Scientist: The target is a signal transduction protein from an unclassified Marinomonas, possibly just one domain of it: MKVSKLMSEDLVTVLMDDELDMIKAIFDTKKFHHLLVVDEKCSKLYGVLSDRDLLKALNPKVFSKVATHDDLACLNIKVHQIMTRKPIVLNEDDLLAKAIALFNEFNLSCLPVLNHEGRPVGILSWRDIIKAMAAA

The starting minibinder is: MSKLEEIRREFRKLKENAEGFSIEDLEELVKRYQALAEKEKDIEKRLMRKRAAFYFIYLLNKREREERERERERERRR

Colleague: All the structures and binding effects here come from computation, not measurement.

Scientist: What do K50Y and R51I do together, in the binder's third helix?

Colleague: They are predicted to impair binding. Lys50 forms a salt bridge with the target's Asp10 and a hydrogen bond to its Leu11 backbone, while Arg51 pairs with Asp18 and rests against Leu15. The variant has no reliable placement. Losing both positive charges is a plausible cause, though their effects can't be separated.

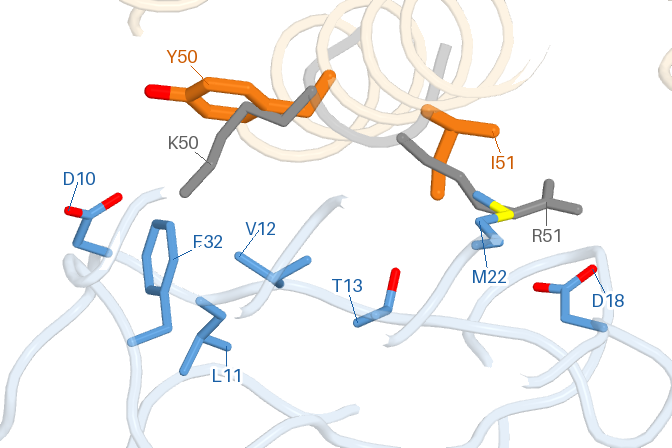
R51I and K50Y laid onto the earlier pose near target Asp10, Leu11 and Asp18, with old side chains gray, new ones orange and target residues blue. Here and below, any dashes link polar atoms that lie close in one sampled model; the discussion ignores those that don't recur across predictions.

Scientist: And Y58F, further along that helix?

Colleague: It comes out behind in the prediction. Tyr58 lies against Asp21 and Met22 on a target helix, and with phenylalanine the pose becomes uncertain. Only the hydroxyl is removed, which suggests that a polar tip matters beside the aspartate.

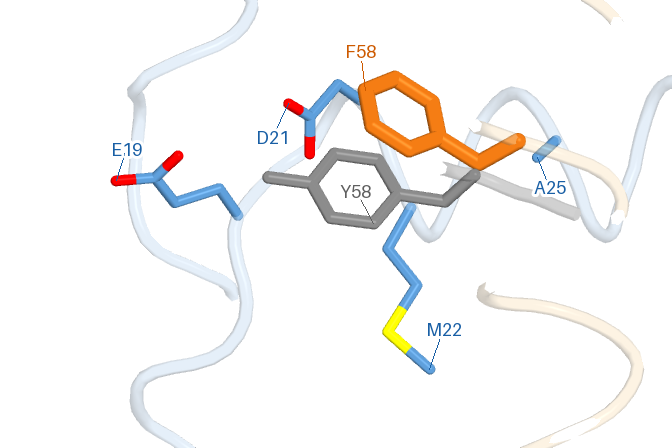
Y58F beside target Asp21, Met22 and Ala25.

Scientist: What about E5V, in the first helix?

Colleague: Predicted affinity is essentially unchanged. Neither glutamate nor valine keeps a steady contact with the target here, so we stay with the starting design.

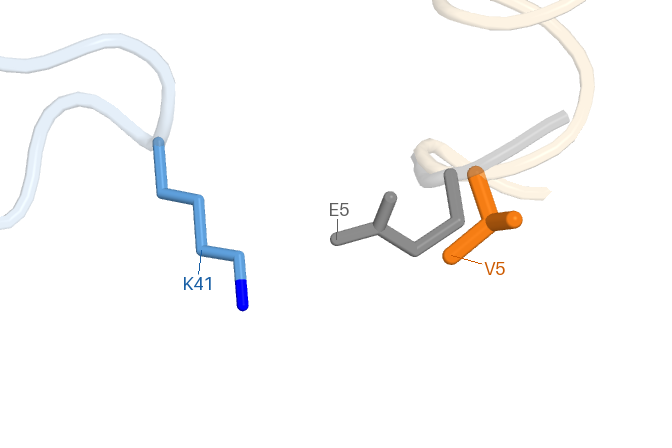
E5V with target Lys41.

Scientist: Suppose one step combines E44R, R51K and Y58S.

Colleague: That variant is predicted to bind worse, and its position on the target is unclear. Glu44 had a salt bridge with the target's Arg119, which arginine would probably repel. Lysine keeps the charge at 51 with less reach, and serine removes the ring that lay against Asp21 and Met22. Any of these could contribute.

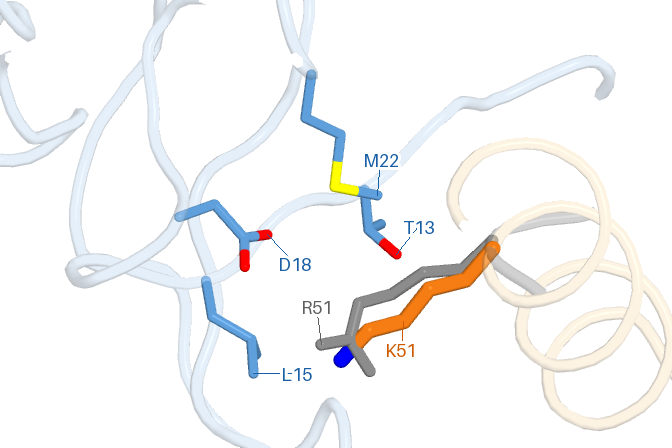
R51K laid onto the earlier pose, near target Leu15 and Asp18.

Scientist: How does L4F fare, near the start of the first helix?

Colleague: Predicted affinity increases, and this becomes the working design. Leu4 had no lasting contact, but Phe4 lies against Lys41 in a target loop, probably because a broad ring suits the hydrocarbon stem of lysine. The binder's Arg8 trades a hydrogen bond to the Lys41 backbone for a salt bridge with Glu40, and its Leu47 now reaches the target's Thr13.

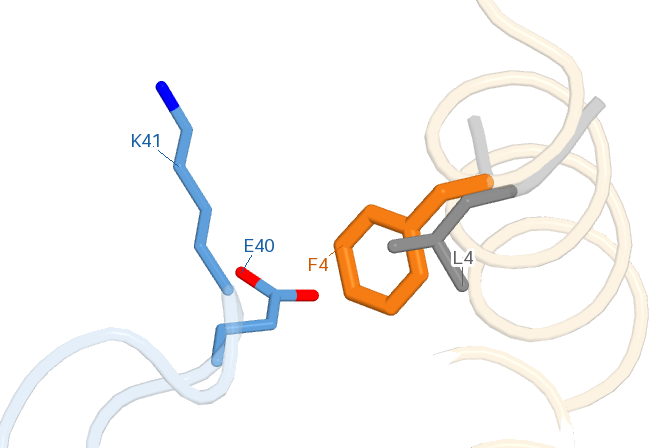
L4F beside target Glu40 and Lys41.

Scientist: What if we add L47F and N61W in the third helix?

Colleague: The prediction comes out about level, so neither is kept. Phe47 adds the target's Cys42 to the Leu11 and Thr13 that leucine touched. Asn61 only grazed the target's Ala25, whereas Trp61 covers Lys24, Ala25, Asp28 and Phe63 and hydrogen-bonds to Asp28. However, the pose shifts, and losses include the binder's Ile43 contact with Val121 and its Lys50 bond to Leu11. Gains and losses may cancel.

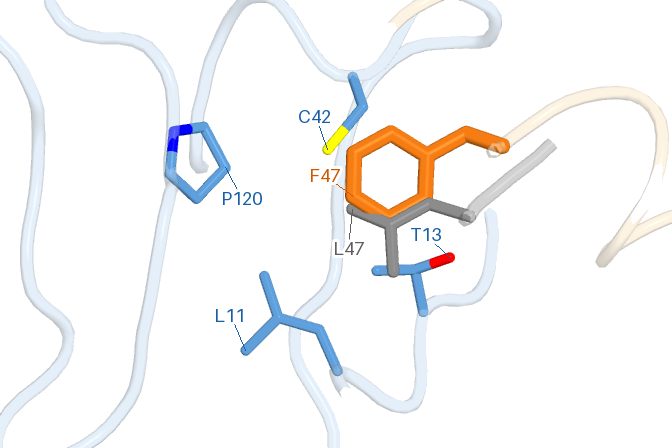
L47F among target Leu11, Thr13 and Cys42.

Scientist: What happens with F54I, midway along that helix?

Colleague: Predicted affinity decreases sharply, and no dependable pose remains. Phe54 spans the target's Val12, Ala25, Ile26, Thr29 and Phe32. The shorter, branched isoleucine may give up that coverage without offering another interaction in return.

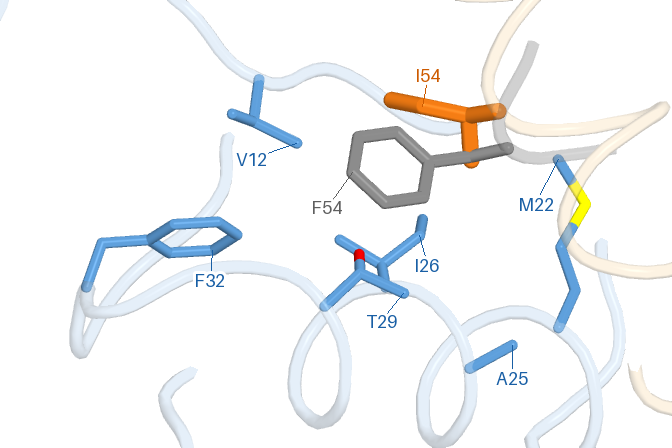
F54I among target Val12, Ile26, Thr29 and Phe32.

Scientist: And the combination of E44Q, M48L and F54D?

Colleague: It is predicted to improve binding, and all three changes enter the working design. Asp54 keeps only Ile26 from the ring's old patch but forms a salt bridge with the target's Lys30. Glu44 paired with Arg119 while sitting near the target's like-charged Glu117. Neutral Gln44 still lies against Arg119, and also touches Cys42 and hydrogen-bonds to its backbone. Met48 only brushed Glu40, and Leu48 has no steady partner.

Scientist: So the aspartate makes up for the ring?

Colleague: Possibly, but no change is isolated. The binder's Arg51 also gains a hydrogen bond to Thr13, and its Tyr58 reaches Ala25.

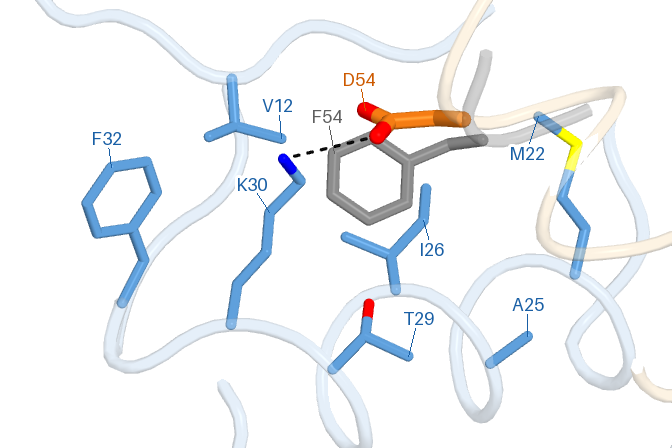
F54D near target Ile26, Lys30 and Phe32.

Scientist: What does L47M do to that design?

Colleague: It falls far behind in the prediction, with no convincing placement. Leu47 sits against Leu11 and Thr13 in a target loop. Methionine is also hydrophobic but more flexible, and may fit less snugly. The contacts don't explain so large a drop.

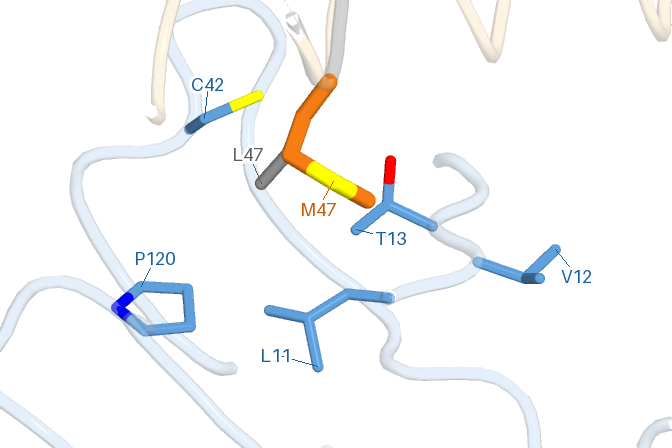
L47M laid onto the earlier pose, near target Leu11, Thr13 and Cys42.

Scientist: How about D54E?

Colleague: It is predicted to bind worse. Glutamate keeps both the Ile26 contact and the Lys30 salt bridge, and the binder even gains contacts with the target's Glu9 and Pro120 backbone. The longer side chain may be costlier to hold in place, but the contacts alone give no reason.

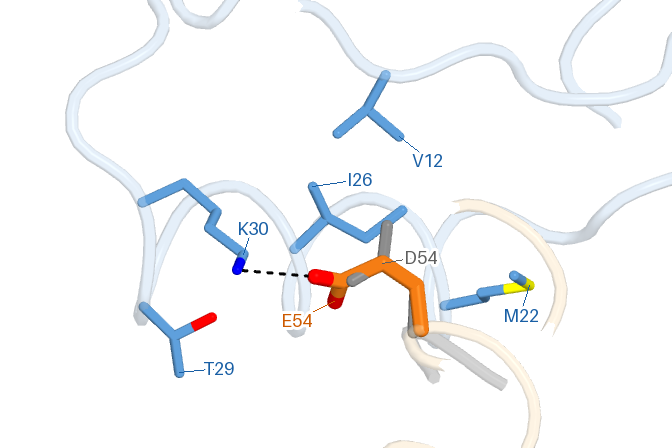
D54E beside target Ile26 and Lys30.

Scientist: Take R8I, Y58E and R65L together.

Colleague: Predicted affinity decreases steeply, and the pose is uncertain. The binder's Arg8 and Arg65 had salt bridges with the target's Glu40 and Asp21, which hydrophobic replacements can't make. Glu58 would also put a negative charge near Asp21, where the ring used to lie. The blame can't be divided.

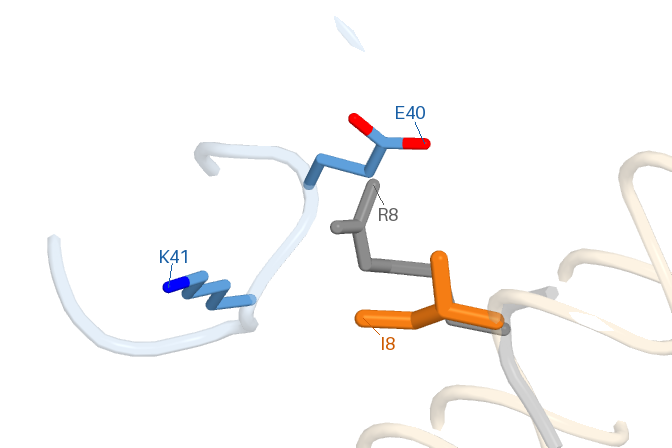
R8I laid onto the earlier pose, near target Glu40 and Lys41.

Scientist: What about I43W with Q44I, early in the third helix?

Colleague: The pair is predicted to impair binding severely, leaving no trustworthy pose. Ile43 rests on Val121 in a target strand, where tryptophan may be too bulky. Isoleucine at 44 also lacks the amide that lets glutamine hydrogen-bond to the Cys42 backbone. Either could matter.

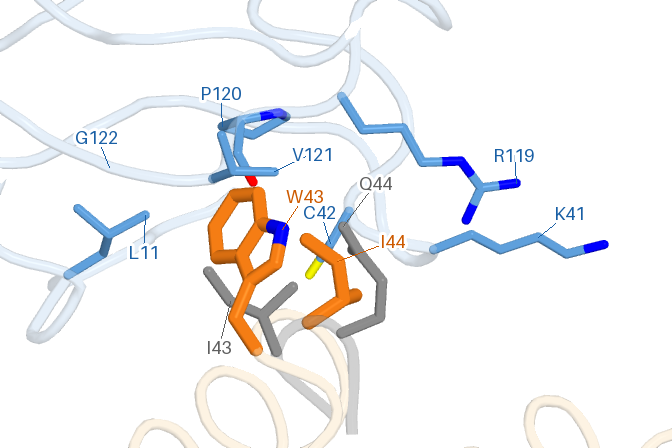
I43W and Q44I laid onto the earlier pose, near target Cys42, Arg119 and Val121.

Scientist: And E5D, back in the first helix?

Colleague: Predicted binding stays about the same, and we keep glutamate. In the working design, Glu5 forms a salt bridge with the target's Lys41, which the shorter aspartate hardly reaches. That pairing seems to contribute little.

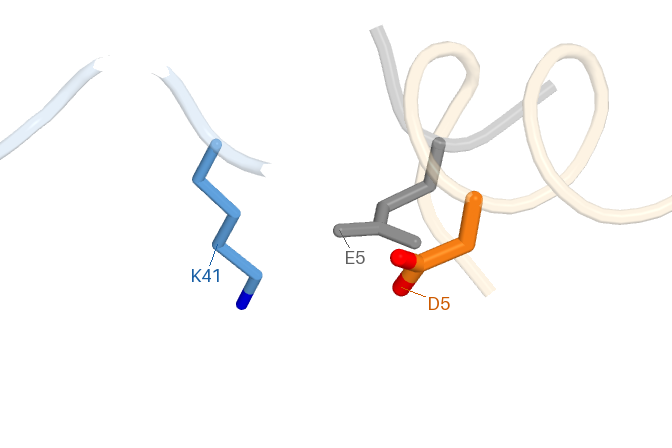
E5D beside target Lys41.

Scientist: What comes of D25E in the second helix, with N61L in the third?

Colleague: They come out ahead in the prediction, and both are carried forward. The binder's residue 25 has no steady target contact in either form. Asn61 only skimmed the target's Ala25 and Thr29, while Leu61 settles against Ala25, a natural hydrophobic match. That is the visible difference, but both replacements also tend to favor helices, so the credit stays shared.

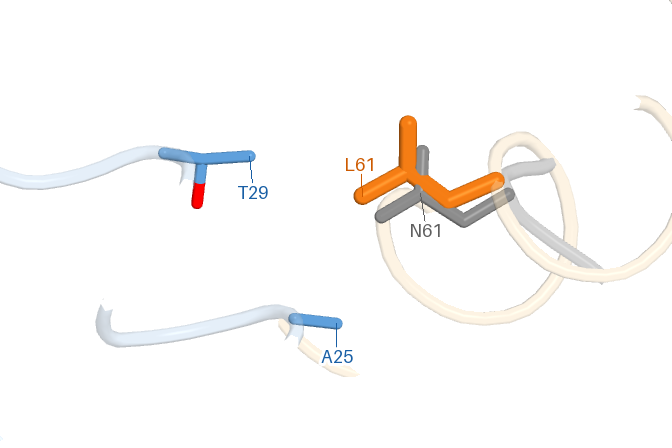
N61L near target Ala25 and Thr29.

Scientist: What does F4Q do?

Colleague: Predicted affinity decreases. Glutamine makes only glancing contact with the target's Lys41, and the binder's Arg8 loses its Glu40 salt bridge and ends up near the like-charged Lys41. The binder's Gln44 also loses a hydrogen bond to the Lys41 backbone, and Arg51 its packing against Thr13. The ring may help keep these contacts aligned.

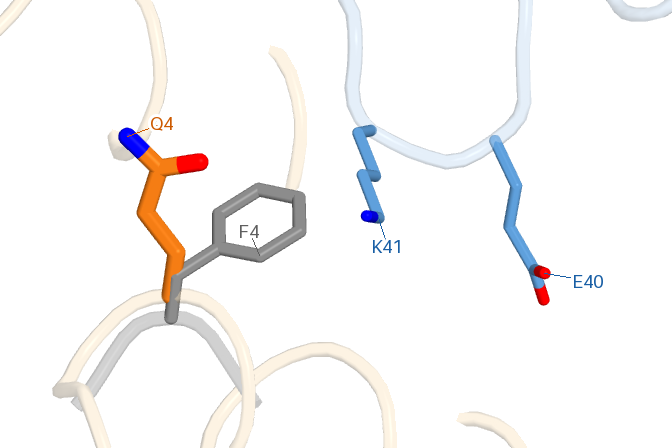
F4Q beside target Glu40 and Lys41.

Scientist: Suppose we make I43V, L48V and R51Y.

Colleague: That design is predicted to bind much worse and has no clear placement. Valine shortens the side chain resting on the target's Val121, while Leu48 had only brushed Cys42. Arg51 lay along Thr13 and Leu15 and hydrogen-bonded to the Glu40 backbone, which a rigid tyrosine may not reproduce. Two added valines could also weaken the helix, so the cause remains open.

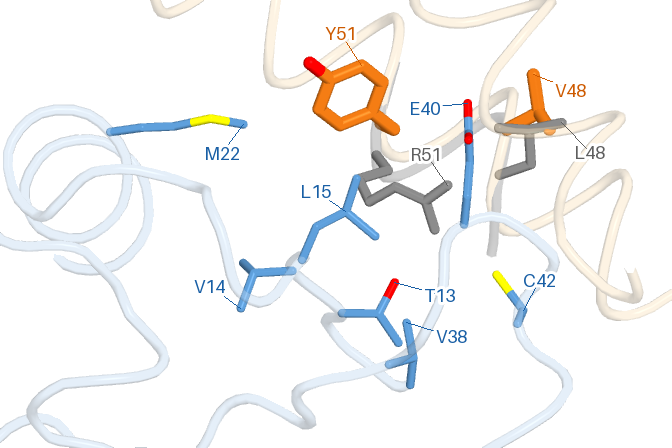
R51Y and L48V laid onto the earlier pose, near target Thr13, Leu15, Glu40 and Cys42.

Scientist: How do R8Q and R12Y fare, in the first helix?

Colleague: They are predicted to improve binding, and both join the working design. Each arginine had a salt bridge with the target's Glu40. Now Gln8 scarcely meets it, and Tyr12 lies against it. Salt bridges exposed to water are often worth little, so a ring may serve better here, though neither change appears alone.

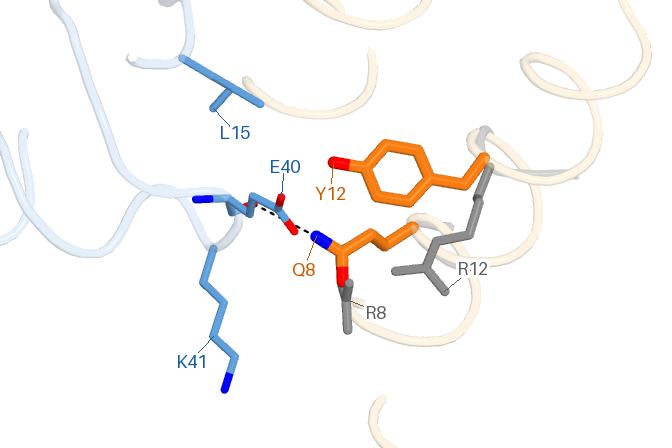
R8Q and R12Y near target Leu15, Glu40 and Lys41.

Scientist: What about F4I, L47I and D54L?

Colleague: This combination comes out behind in the prediction. Ile4 still touches the target's Lys41, and Ile47 keeps Leu11, Thr13 and Cys42. Leu54 holds on to Ile26 but cannot pair with Lys30. The binder's Lys50 also loses its bond to the Leu11 backbone, and Arg51 its packing on Thr13. The lost polar contacts are a reasonable suspect, though altered shapes could matter too.

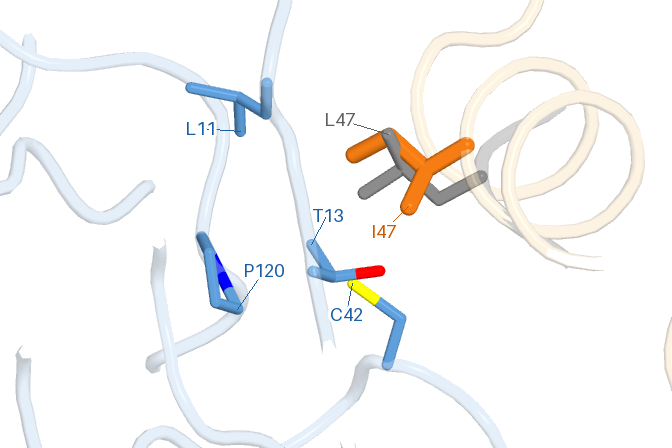
L47I among target Leu11, Thr13 and Cys42.

Scientist: And Q8Y with Y58I?

Colleague: They are predicted to bind far worse. Tyr8 hydrogen-bonds to the target's Glu40 and lies against Glu40 and Lys41, more than glutamine managed. Ile58 keeps Met22 and Ala25 and adds Ile26, but loses tyrosine's hydrogen bond and packing with Asp21. The binder's Gln44 exchanges its bonds to Lys41 and Arg119 for one to the Pro120 backbone, and Asp54 leaves Ile26. Given Y58F, I suspect position 58, but this step doesn't isolate it.

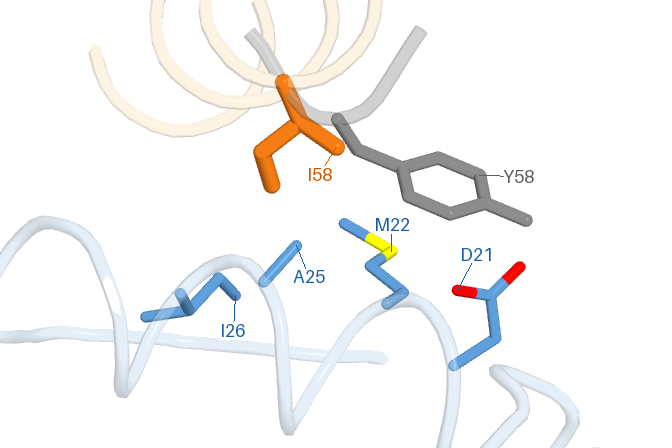
Y58I among target Asp21, Met22, Ala25 and Ile26.

Scientist: Which design is best overall?

Colleague: The one carrying L4F, R8Q, R12Y, D25E, E44Q, M48L, F54D and N61L. It is predicted to bind far better than the start, with a confidently modelled interface.

Its sequence is: MSKFEEIQREFYKLKENAEGFSIEELEELVKRYQALAEKEKDIQKRLLRKRAADYFIYLLLKREREERERERERERRR

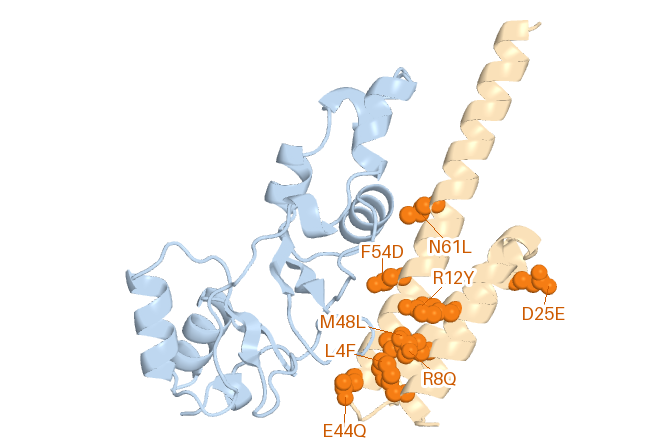
The whole final complex, with the target pale blue, the binder pale orange and side chains that differ from the start as orange spheres.

Scientist: So what does this target want from a binder?

Colleague: The predictions favor a long helix mixing fitted hydrophobic side chains with well-placed polar ones. The binder's Ile43 meets the target's Val121, and Leu47 fits against Leu11, Thr13 and Cys42. Gln44 offers hydrogen bonds to the Lys41 and Cys42 backbone and to Arg119. Lys50 pairs with Asp10, and Arg51 reaches Thr13 and the Glu40 backbone.

Along the target's helix, they favor a short acid at binder position 54 for Lys30, tyrosine at 58 for Asp21 and Met22, leucine at 61 for Ala25, and arginine at 65 for Asp21. The binder's first helix does best with aromatic rings at 4 and 12, against Lys41 and Glu40, while position 5 seems tolerant. The evidence is firmest for 4, 47, 54 and 58, where single changes mattered.

The predictions argue against glutamine at 4, methionine at 47, isoleucine or glutamate at 54, and losing the hydroxyl at 58. Every combination that replaced Arg51 also fell behind. Extra contacts alone are no guide, since several variants gained some without any rise in predicted affinity.